User: The target is a family 25 glycosyl transferase from Hyphomicrobiales: MLDAVTTANADQNARANFALAVSILTIQPEGGPRRLHAEKQLQTIGLSGTFIQGFSKNDPQIMSEYTSVKNLLFSKRDLTLGEIAVYCGHRAIWRNFLESDAKHLLVMEDDFVVLDPRKFIEALADCLDKQSDWGMVKFFDYRPKRVRRRKQLNATEIVQYKYAASGAVCYLINRQTAENFLKRKRFFRAVDEDFSWGWELGLDVWSVTPNLMADGSETLGGSLLQDDRLAKKKQRNLPRSFWANLIQAYKLTRSLTS

The starting nanobody, numbered sequentially, is: QVQLQESGGGLVQAGGSLRLSCAASERTVSIAEMGWFRQAPGREREFLAQILWLIGYTYYAESVKDRTTISRDNAKNTVYLEMNNLNADDTGIYFCAAQPPGSSDNDPGKIYWGQGTQVTVSS

Co-folded model of the target and the binder:
């Protein structure tokens, strides 16, 4: 083996030891518009990151991590192939993180938009300084929910909703949270829906409000998930919808007592 | 192209302190993070400390956090490592590393390394 190969191996080993991992989920090739977009966004907040190749919705292996049986029992509709692929992508990111020595993981989907770079930098620093006060912090929620608790992390306030709001565009987790996510061997909800079932997974989920990040998917080519979700919604049946509504009532009750 | 120059190494007595500096030679390249690593003979490189440049937040390896400080000087594009209460296990080559913002996995050489500076702790 030559000196150049030995040097390359040392460089790769050293990357595994950086304390904050920053991972961006994408299915686009190098040079794709979402990759270029994400690189520009990272520059505004002074971070470097690693693109993690997600899964095509047509990749048959995404089904190995999904359980349609539990989905039928606990959801009003099937997940789309895109939703399944996205969850597999987040799981790949969590596994990659746990294979490293990093202490924290910042996850972004490749369509993220930084709304206020200075405020995001401050919030990230405050979260990392007060790292024992949270398990997970979301920087993007589609809709705020009813607040259960508030906590001040230096200059940044984080809120805990009665159940976590949907949205997986940008979030920060510790190692224990990643381990907890991966205890579920096969998923049956969308990834951001699982954030709202914190008692099942032992999650301590908080949000920064108002959002510091945005979902830029409409300007970057639209969302195939939206079209597929509408098609799946039309396939619902009455007994399944009734059962899912009872489960939703149970979820709300458990969230109040947790 | 960032070139990193470590300095401050040498022979130190047990119980003493080391003070290393690492200067980035190219001011036009932004830096997202800088860190210090060390490598004892026959061992892999070990992470010591990291600073996230814009955030100013510092991380330390658990094994050295009680006696180690990383700091920066933005005007000089320089990062410093101070480590106290040295012992023989601290002997090795100390490396500075830097990573620019917006890195991607399609450029695996984006971590810039210095050539290293030898620190030897004698008893």
């Amino acid at each position: 083996m030559l000196d150049a190969v030995t040097t390359a191996n040392a460089d790769q080993n050293a990357r595994a030891n950086f304390a904050l991992a920053v991972s961006i989920l994408t299915i686009q090739p190098e040079g794709g518009p979402r990759r270029l977009h994400a690189e520009k966004q990272l520059q505004t907040i002074g971070l470097s990151g690693t693109f993690i190749q997600g899964f095509s919705k047509n990749d048959p292996q995404i089904m190995s991590e999904y359980t349609s049986v539990k989905n039928l029992l606990f959801s009003k509709r099937d997940l789309t192939l895109g939703e399944i692929a996205v969850y597999c992508g987040h799981r790949a990111i969590w596994r990659n993180f746990l294979e490293s020595d990093a202490k924290h993981l910042l996850v972004m989907e490749d369509d993220f938009v930084v709304l206020d770079p200075r405020k995001f930098i401050e919030a990230l620093a405050d979260c990392l300084d007060k790292q024992s006060d949270w398990g997970m912090v979301k920087f993007f929620d589609y809709r705020p929910k009813r607040v259960r608790r508030r906590k001040q992390l230096n200059a940044t306030e984080i809120v805990q909703y009665k159940y976590a709001a949907s949205g997986a565009v940008c979030y920060l987790i510790n190692r224990q949270t990643a381990e907890n996510f991966l205890k579920r061997k096969r998923f049956f909800r969308a990834v951001d829906e699982d954030f709202s079932w914190g008692w099942e997974l032992g999650l301590d989920v908080w949000s920064v409000t108002p959002n510091l990040m945005a979902d830029g998917s409409e300007t970057l080519g639209g969302s195939l998930l939206q079209d597929d979700r509408l098609a799946k919604k039309k396939q619902r049946n009455l007994p399944r919808s009734f059962w899912a509504n009872l489960i939703q009532a149970y979820k709300l009750t458990r969230s109040l007592t947790s | 192209q960032v070139q990193l120059q470590e300095s401050g190494g040498g022979l130190v007595q047990a119980g003493g302190s080391l003070r290393l500096s690492c200067a980035a030679s190219e001011r036009t390249v932004s830096i997202a993070e800088m860190g210090w690593f060390r490598q004892a003979p026959g061992r892999e490189r070990e992470f010591l400390a990291q600073i996230l440049w814009l955030i100013g937040y510092t991380y330390y390896a658990e094994s050295v956090k009680d006696r180690t400080t990383i700091s920066r000087d933005n005007a000089k594009n320089t990062v410093y490592l101070e480590m106290n209460n040295l012992n023989a296990d601290d002997t090795g080559i100390y490396f500075c590393a830097a990573q620019p913002p917006g890195s991607s996995d399609n450029d695996p050489g984006k971590i810039y390394w210095g050539q290293g500076t030898q620190v030897t702790v004698s008893s």

Advisor: Every structure and binding effect here is a model's prediction, with no experiment behind it.

User: What does S103R do to the nanobody?

Advisor: It ranks far worse than the starting sequence. S103, in CDR3, lightly touches target L42, S48, G49 and F51, while the arginine version has no reliable pose. A long, charged side chain probably lacks room so near the target's backbone.

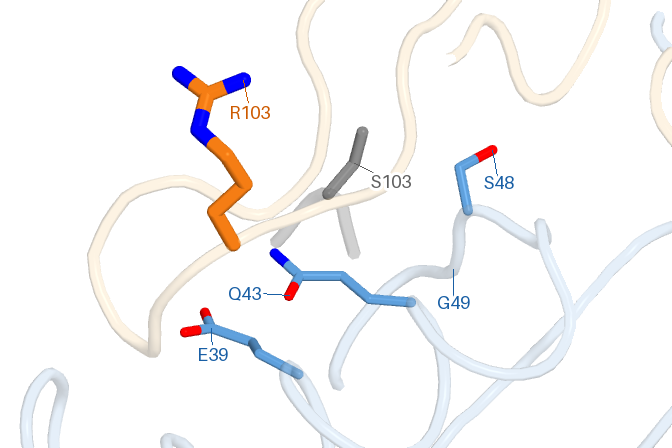
S103R is laid onto the parent's pose near target E39, Q43, S48 and G49, with the old side chain gray, the new one orange and target residues blue. These views use one predicted model apiece and draw its polar contacts as dashes; the description keeps to bonds found in a majority of the models.

User: How about Y59V/S104R?

Advisor: The pair is predicted to be deleterious. Y59 in CDR2 rests against target A19 and L128, and S104 in CDR3 grazes target E39 and F51. The candidate's placement is uncertain. Valine may be too short to replace the ring, or arginine too bulky.

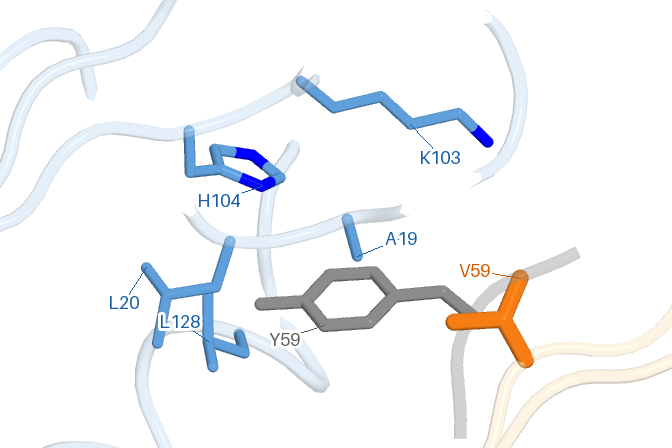
Y59V is shown with target A19, L20, K103, H104 and L128.

User: And G102Y/K110R, both in CDR3?

Advisor: This candidate ranks about level with the parent sequence, which is kept. G102 makes a backbone hydrogen bond with target L47, whereas the tyrosine bonds to target E39 and lies against E39 and F51. R110 loses the lysine's faint contact with target R15. The pose shifts, trading contacts around target residues 14 to 18, so gains and losses may cancel.

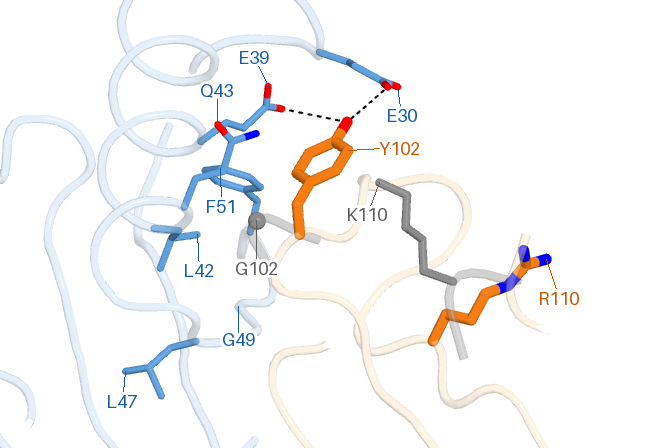
G102Y/K110R is shown with target E30, E39, L42, Q43, L47, G49 and F51.

User: What happens with P100G/I111V?

Advisor: It ranks worse. In CDR3, P100 only brushes target S48 and I111 leans on target R15, and the candidate has no dependable pose. Losing the proline could loosen the loop, while valine offers less surface for packing.

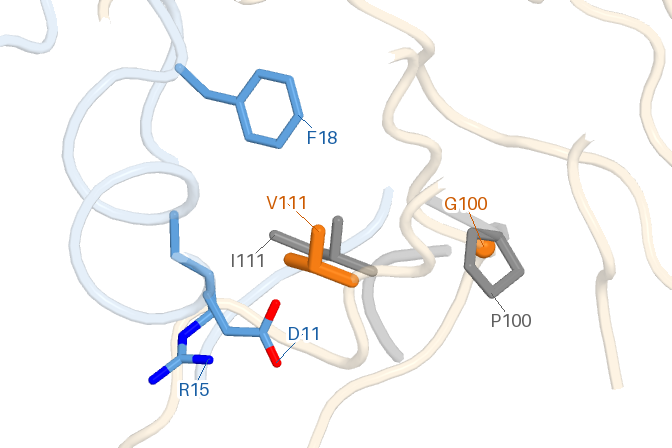
P100G/I111V is shown with target D11, R15 and F18.

User: What about Y59L/P100L?

Advisor: These changes are predicted to be deleterious. They remove the ring lying on target A19 and L128 and the proline beside target S48, and no clear binding mode emerges. Leucine is hydrophobic, but may supply neither tyrosine's flat face nor proline's rigidity.

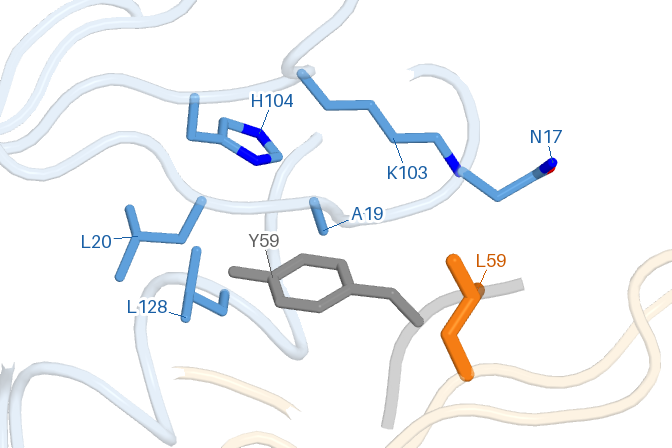
Y59L is shown with target N17, A19, L20, K103, H104 and L128.

User: How does Y57R/S104E fare?

Advisor: It ranks far worse. Y57 in CDR2 sits against target L128 and D129 and hydrogen-bonds to the L128 backbone. The model cannot place the candidate with confidence. Arginine may cover that leucine poorly, and glutamate at 104 could be repelled by target E39.

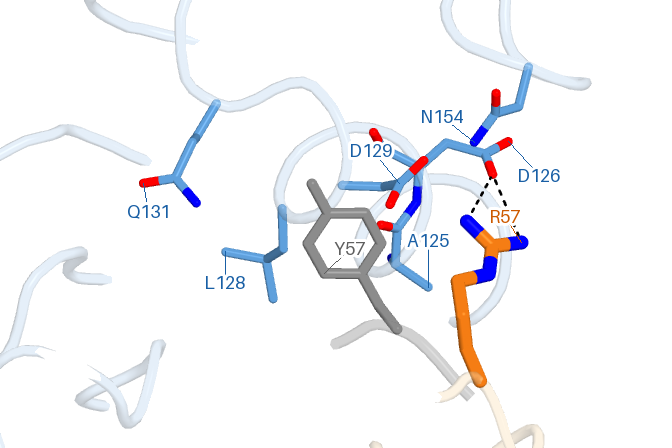
Y57R is shown with target A125, D126, L128, D129, Q131 and N154.

User: And S104E/D105Y?

Advisor: The prediction is that this pair is deleterious. D105 in CDR3 forms a salt bridge with target R35, which tyrosine cannot do, and S104E again puts an acid near target E39. Either could explain why the pose becomes uncertain.

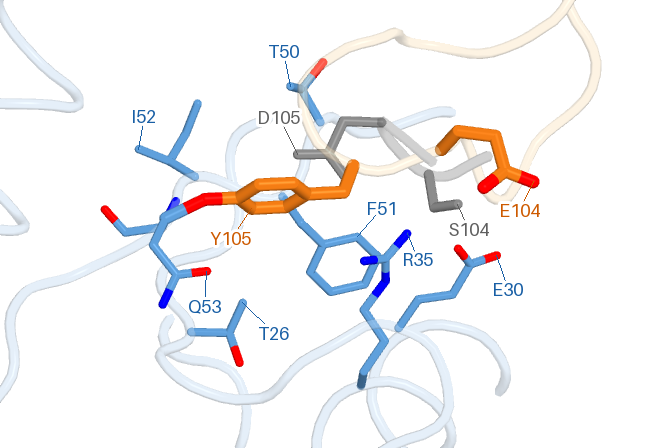
S104E/D105Y is shown with target T26, E30, R35, T50, F51, I52 and Q53.

User: What comes of I55L/Y57E in CDR2?

Advisor: This candidate ranks far below the parent sequence. I55 nestles against target I121, L124 and A125, continuing the hydrophobic contact Y57 makes on the same helix. No trustworthy pose remains. Glutamate seems ill suited to target L128 and acidic D129, though leucine's different branching may also matter.

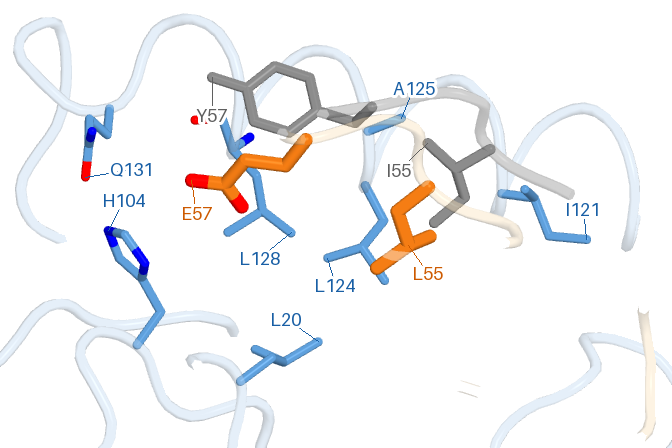
I55L/Y57E is shown with target L20, H104, I121, L124, A125, L128 and Q131.

User: What about P100T/S104P?

Advisor: It ranks worse. The original residues make only light contact, P100 with target S48 and S104 with target E39 and F51, yet the candidate has no settled placement. Removing one proline and adding another may reshape CDR3, and proline at 104 has no backbone NH to donate.

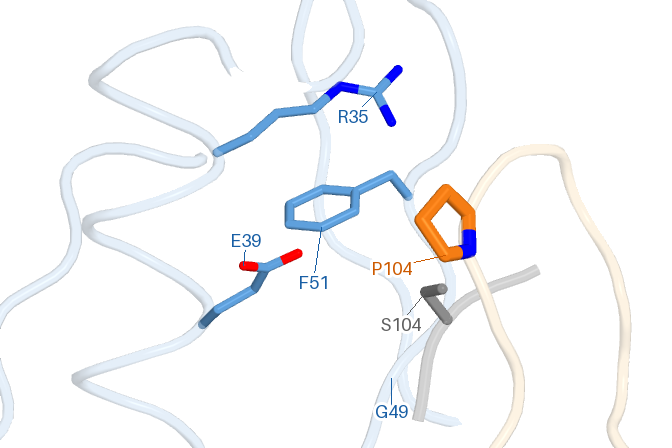
S104P is shown with target R35, E39, G49 and F51.

User: How does A97V/P101V do?

Advisor: It is predicted to be beneficial and becomes the parent sequence. Position 97, at the base of CDR3, has no stable target contact before or after. P101 touches target G46, while V101 also reaches target Q43, and binder D105 gains contact with target E30. The extra packing at 101 plausibly helps, though the changes come together.

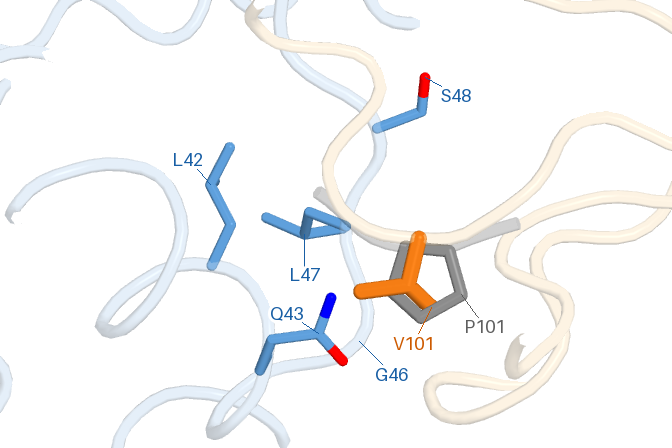
P101V is shown with target L42, Q43, G46, L47 and S48.

User: And I55Q/D105F?

Advisor: That ranks far worse than the new parent sequence. I55 lies on target I121, L124 and A125, and D105 now sits against the like-charged target E30. The candidate cannot be placed reliably. Polar glutamine probably suits the hydrophobic patch badly, and phenylalanine may fit poorly among charged neighbors.

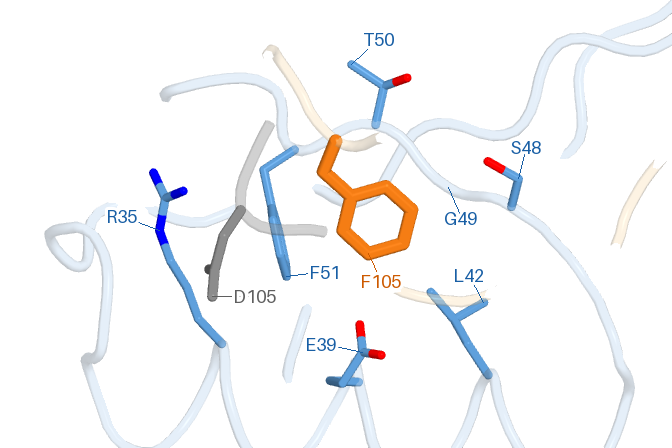
D105F is laid onto the parent's pose with target R35, E39, L42, S48, G49, T50 and F51.

User: What does S103G/P108D do?

Advisor: It ranks better, and both CDR3 changes carry forward. S103 just skims target E39 and G49, whereas G103 hydrogen-bonds to E39 through its backbone. D108 gives up the proline's contact with target R15, and binder D105 stops packing against target E30. Glycine may let the loop settle closer, consistent with arginine's result here, but its share is not isolated.

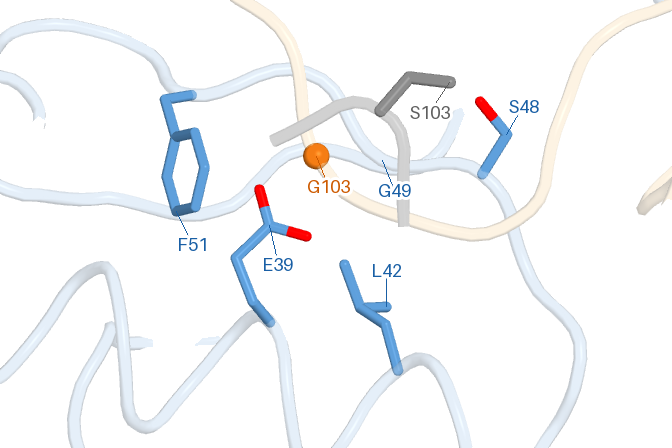
S103G is shown with target E39, L42, S48, G49 and F51.

User: How about Y57W/Q99S?

Advisor: The pair is predicted to be neutral, so the parent sequence stays. Tryptophan keeps the contact with target L128, adds A19 and bonds to D129, replacing tyrosine's bonds to target Q131 and the L128 backbone. In CDR3, Q99 lies against target F18 and S48 and bonds to S48, while serine scarcely reaches either. Another aromatic seems tolerated at 57, although the two effects could offset each other.

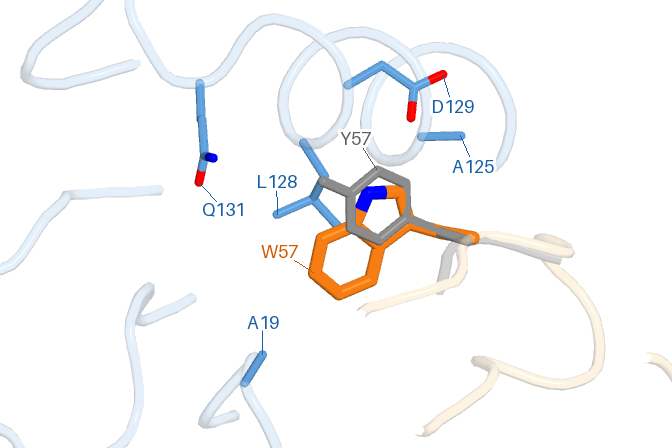
Y57W is shown with target A19, A125, L128, D129 and Q131.

User: And E33T/K110R?

Advisor: This candidate ranks better and takes over as the parent sequence. Position 33 in CDR1 touches target F18 either way, and R110 makes a faint new contact with target E39. Binder F37 gains target F18, Y59 gains target L128 and D107 bonds to target N96, while F47, I55 and Q99 each lose an interaction. Uncharged threonine may be a better neighbor for F18's ring, but arginine could contribute too.

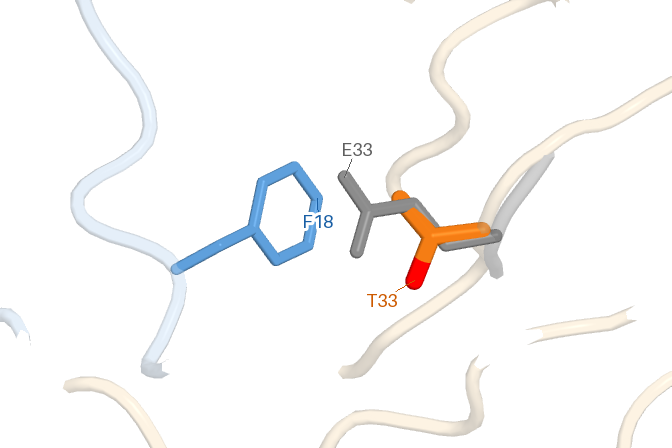
E33T is shown with target F18.

User: What about V97A?

Advisor: This return to alanine is predicted to be beneficial and is kept. Both residues touch target F18 in this background. Framework Q39 and R45 gain contacts with target N13, and framework E44 approaches the like-charged target D101. In CDR2, L54 loses target I121 and I55 loses target A125. Alanine may let the nanobody seat differently, though the contacts do not clearly explain the gain.

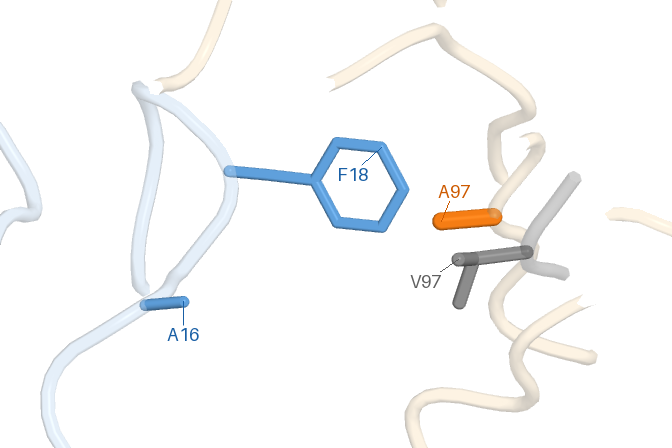
V97A is shown with target A16 and F18.

User: Which design ranks best overall?

Advisor: This last one, carrying E33T/P101V/S103G/P108D/K110R, ranks far better than the start and has a confidently predicted interface: QVQLQESGGGLVQAGGSLRLSCAASERTVSIATMGWFRQAPGREREFLAQILWLIGYTYYAESVKDRTTISRDNAKNTVYLEMNNLNADDTGIYFCAAQPVGGSDNDDGRIYWGQGTQVTVSS

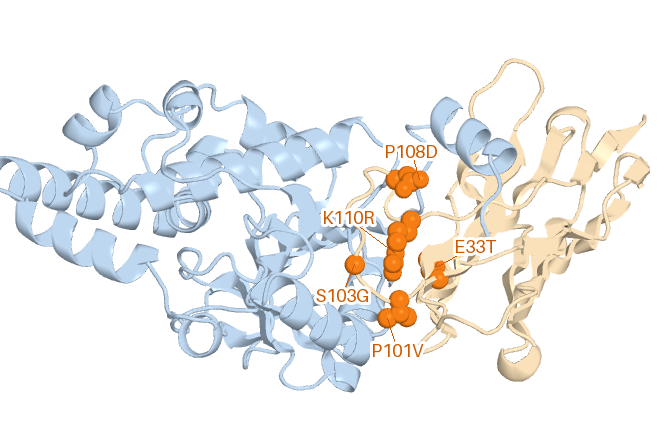
The whole complex shows the target in pale blue, the binder in pale orange and side chains differing from the start as orange spheres.

User: What does this target want from a binder?

Advisor: The predictions favor covering three areas. Target F18 is surrounded by binder T33, F37, F47, Q50, A97, Q99 and I111, all uncharged, with alanine preferred over valine at 97. The target surface from I121 to L128 and nearby A19 takes hydrophobic CDR2 side chains: isoleucine at 55, an aromatic at 57 and tyrosine at 59. Along target L47 to F51, CDR3 binds largely through backbone hydrogen bonds, with proline at 100, valine at 101, small residues from 102 to 104, and aspartate at 105 facing target R35.

The predictions disfavor arginine at 103 most directly. Candidates also rank lower with a charge at 57, a charge or proline at 104, an aromatic at 105, or replacements of I55, Y59 or P100, although all of that evidence comes from paired changes.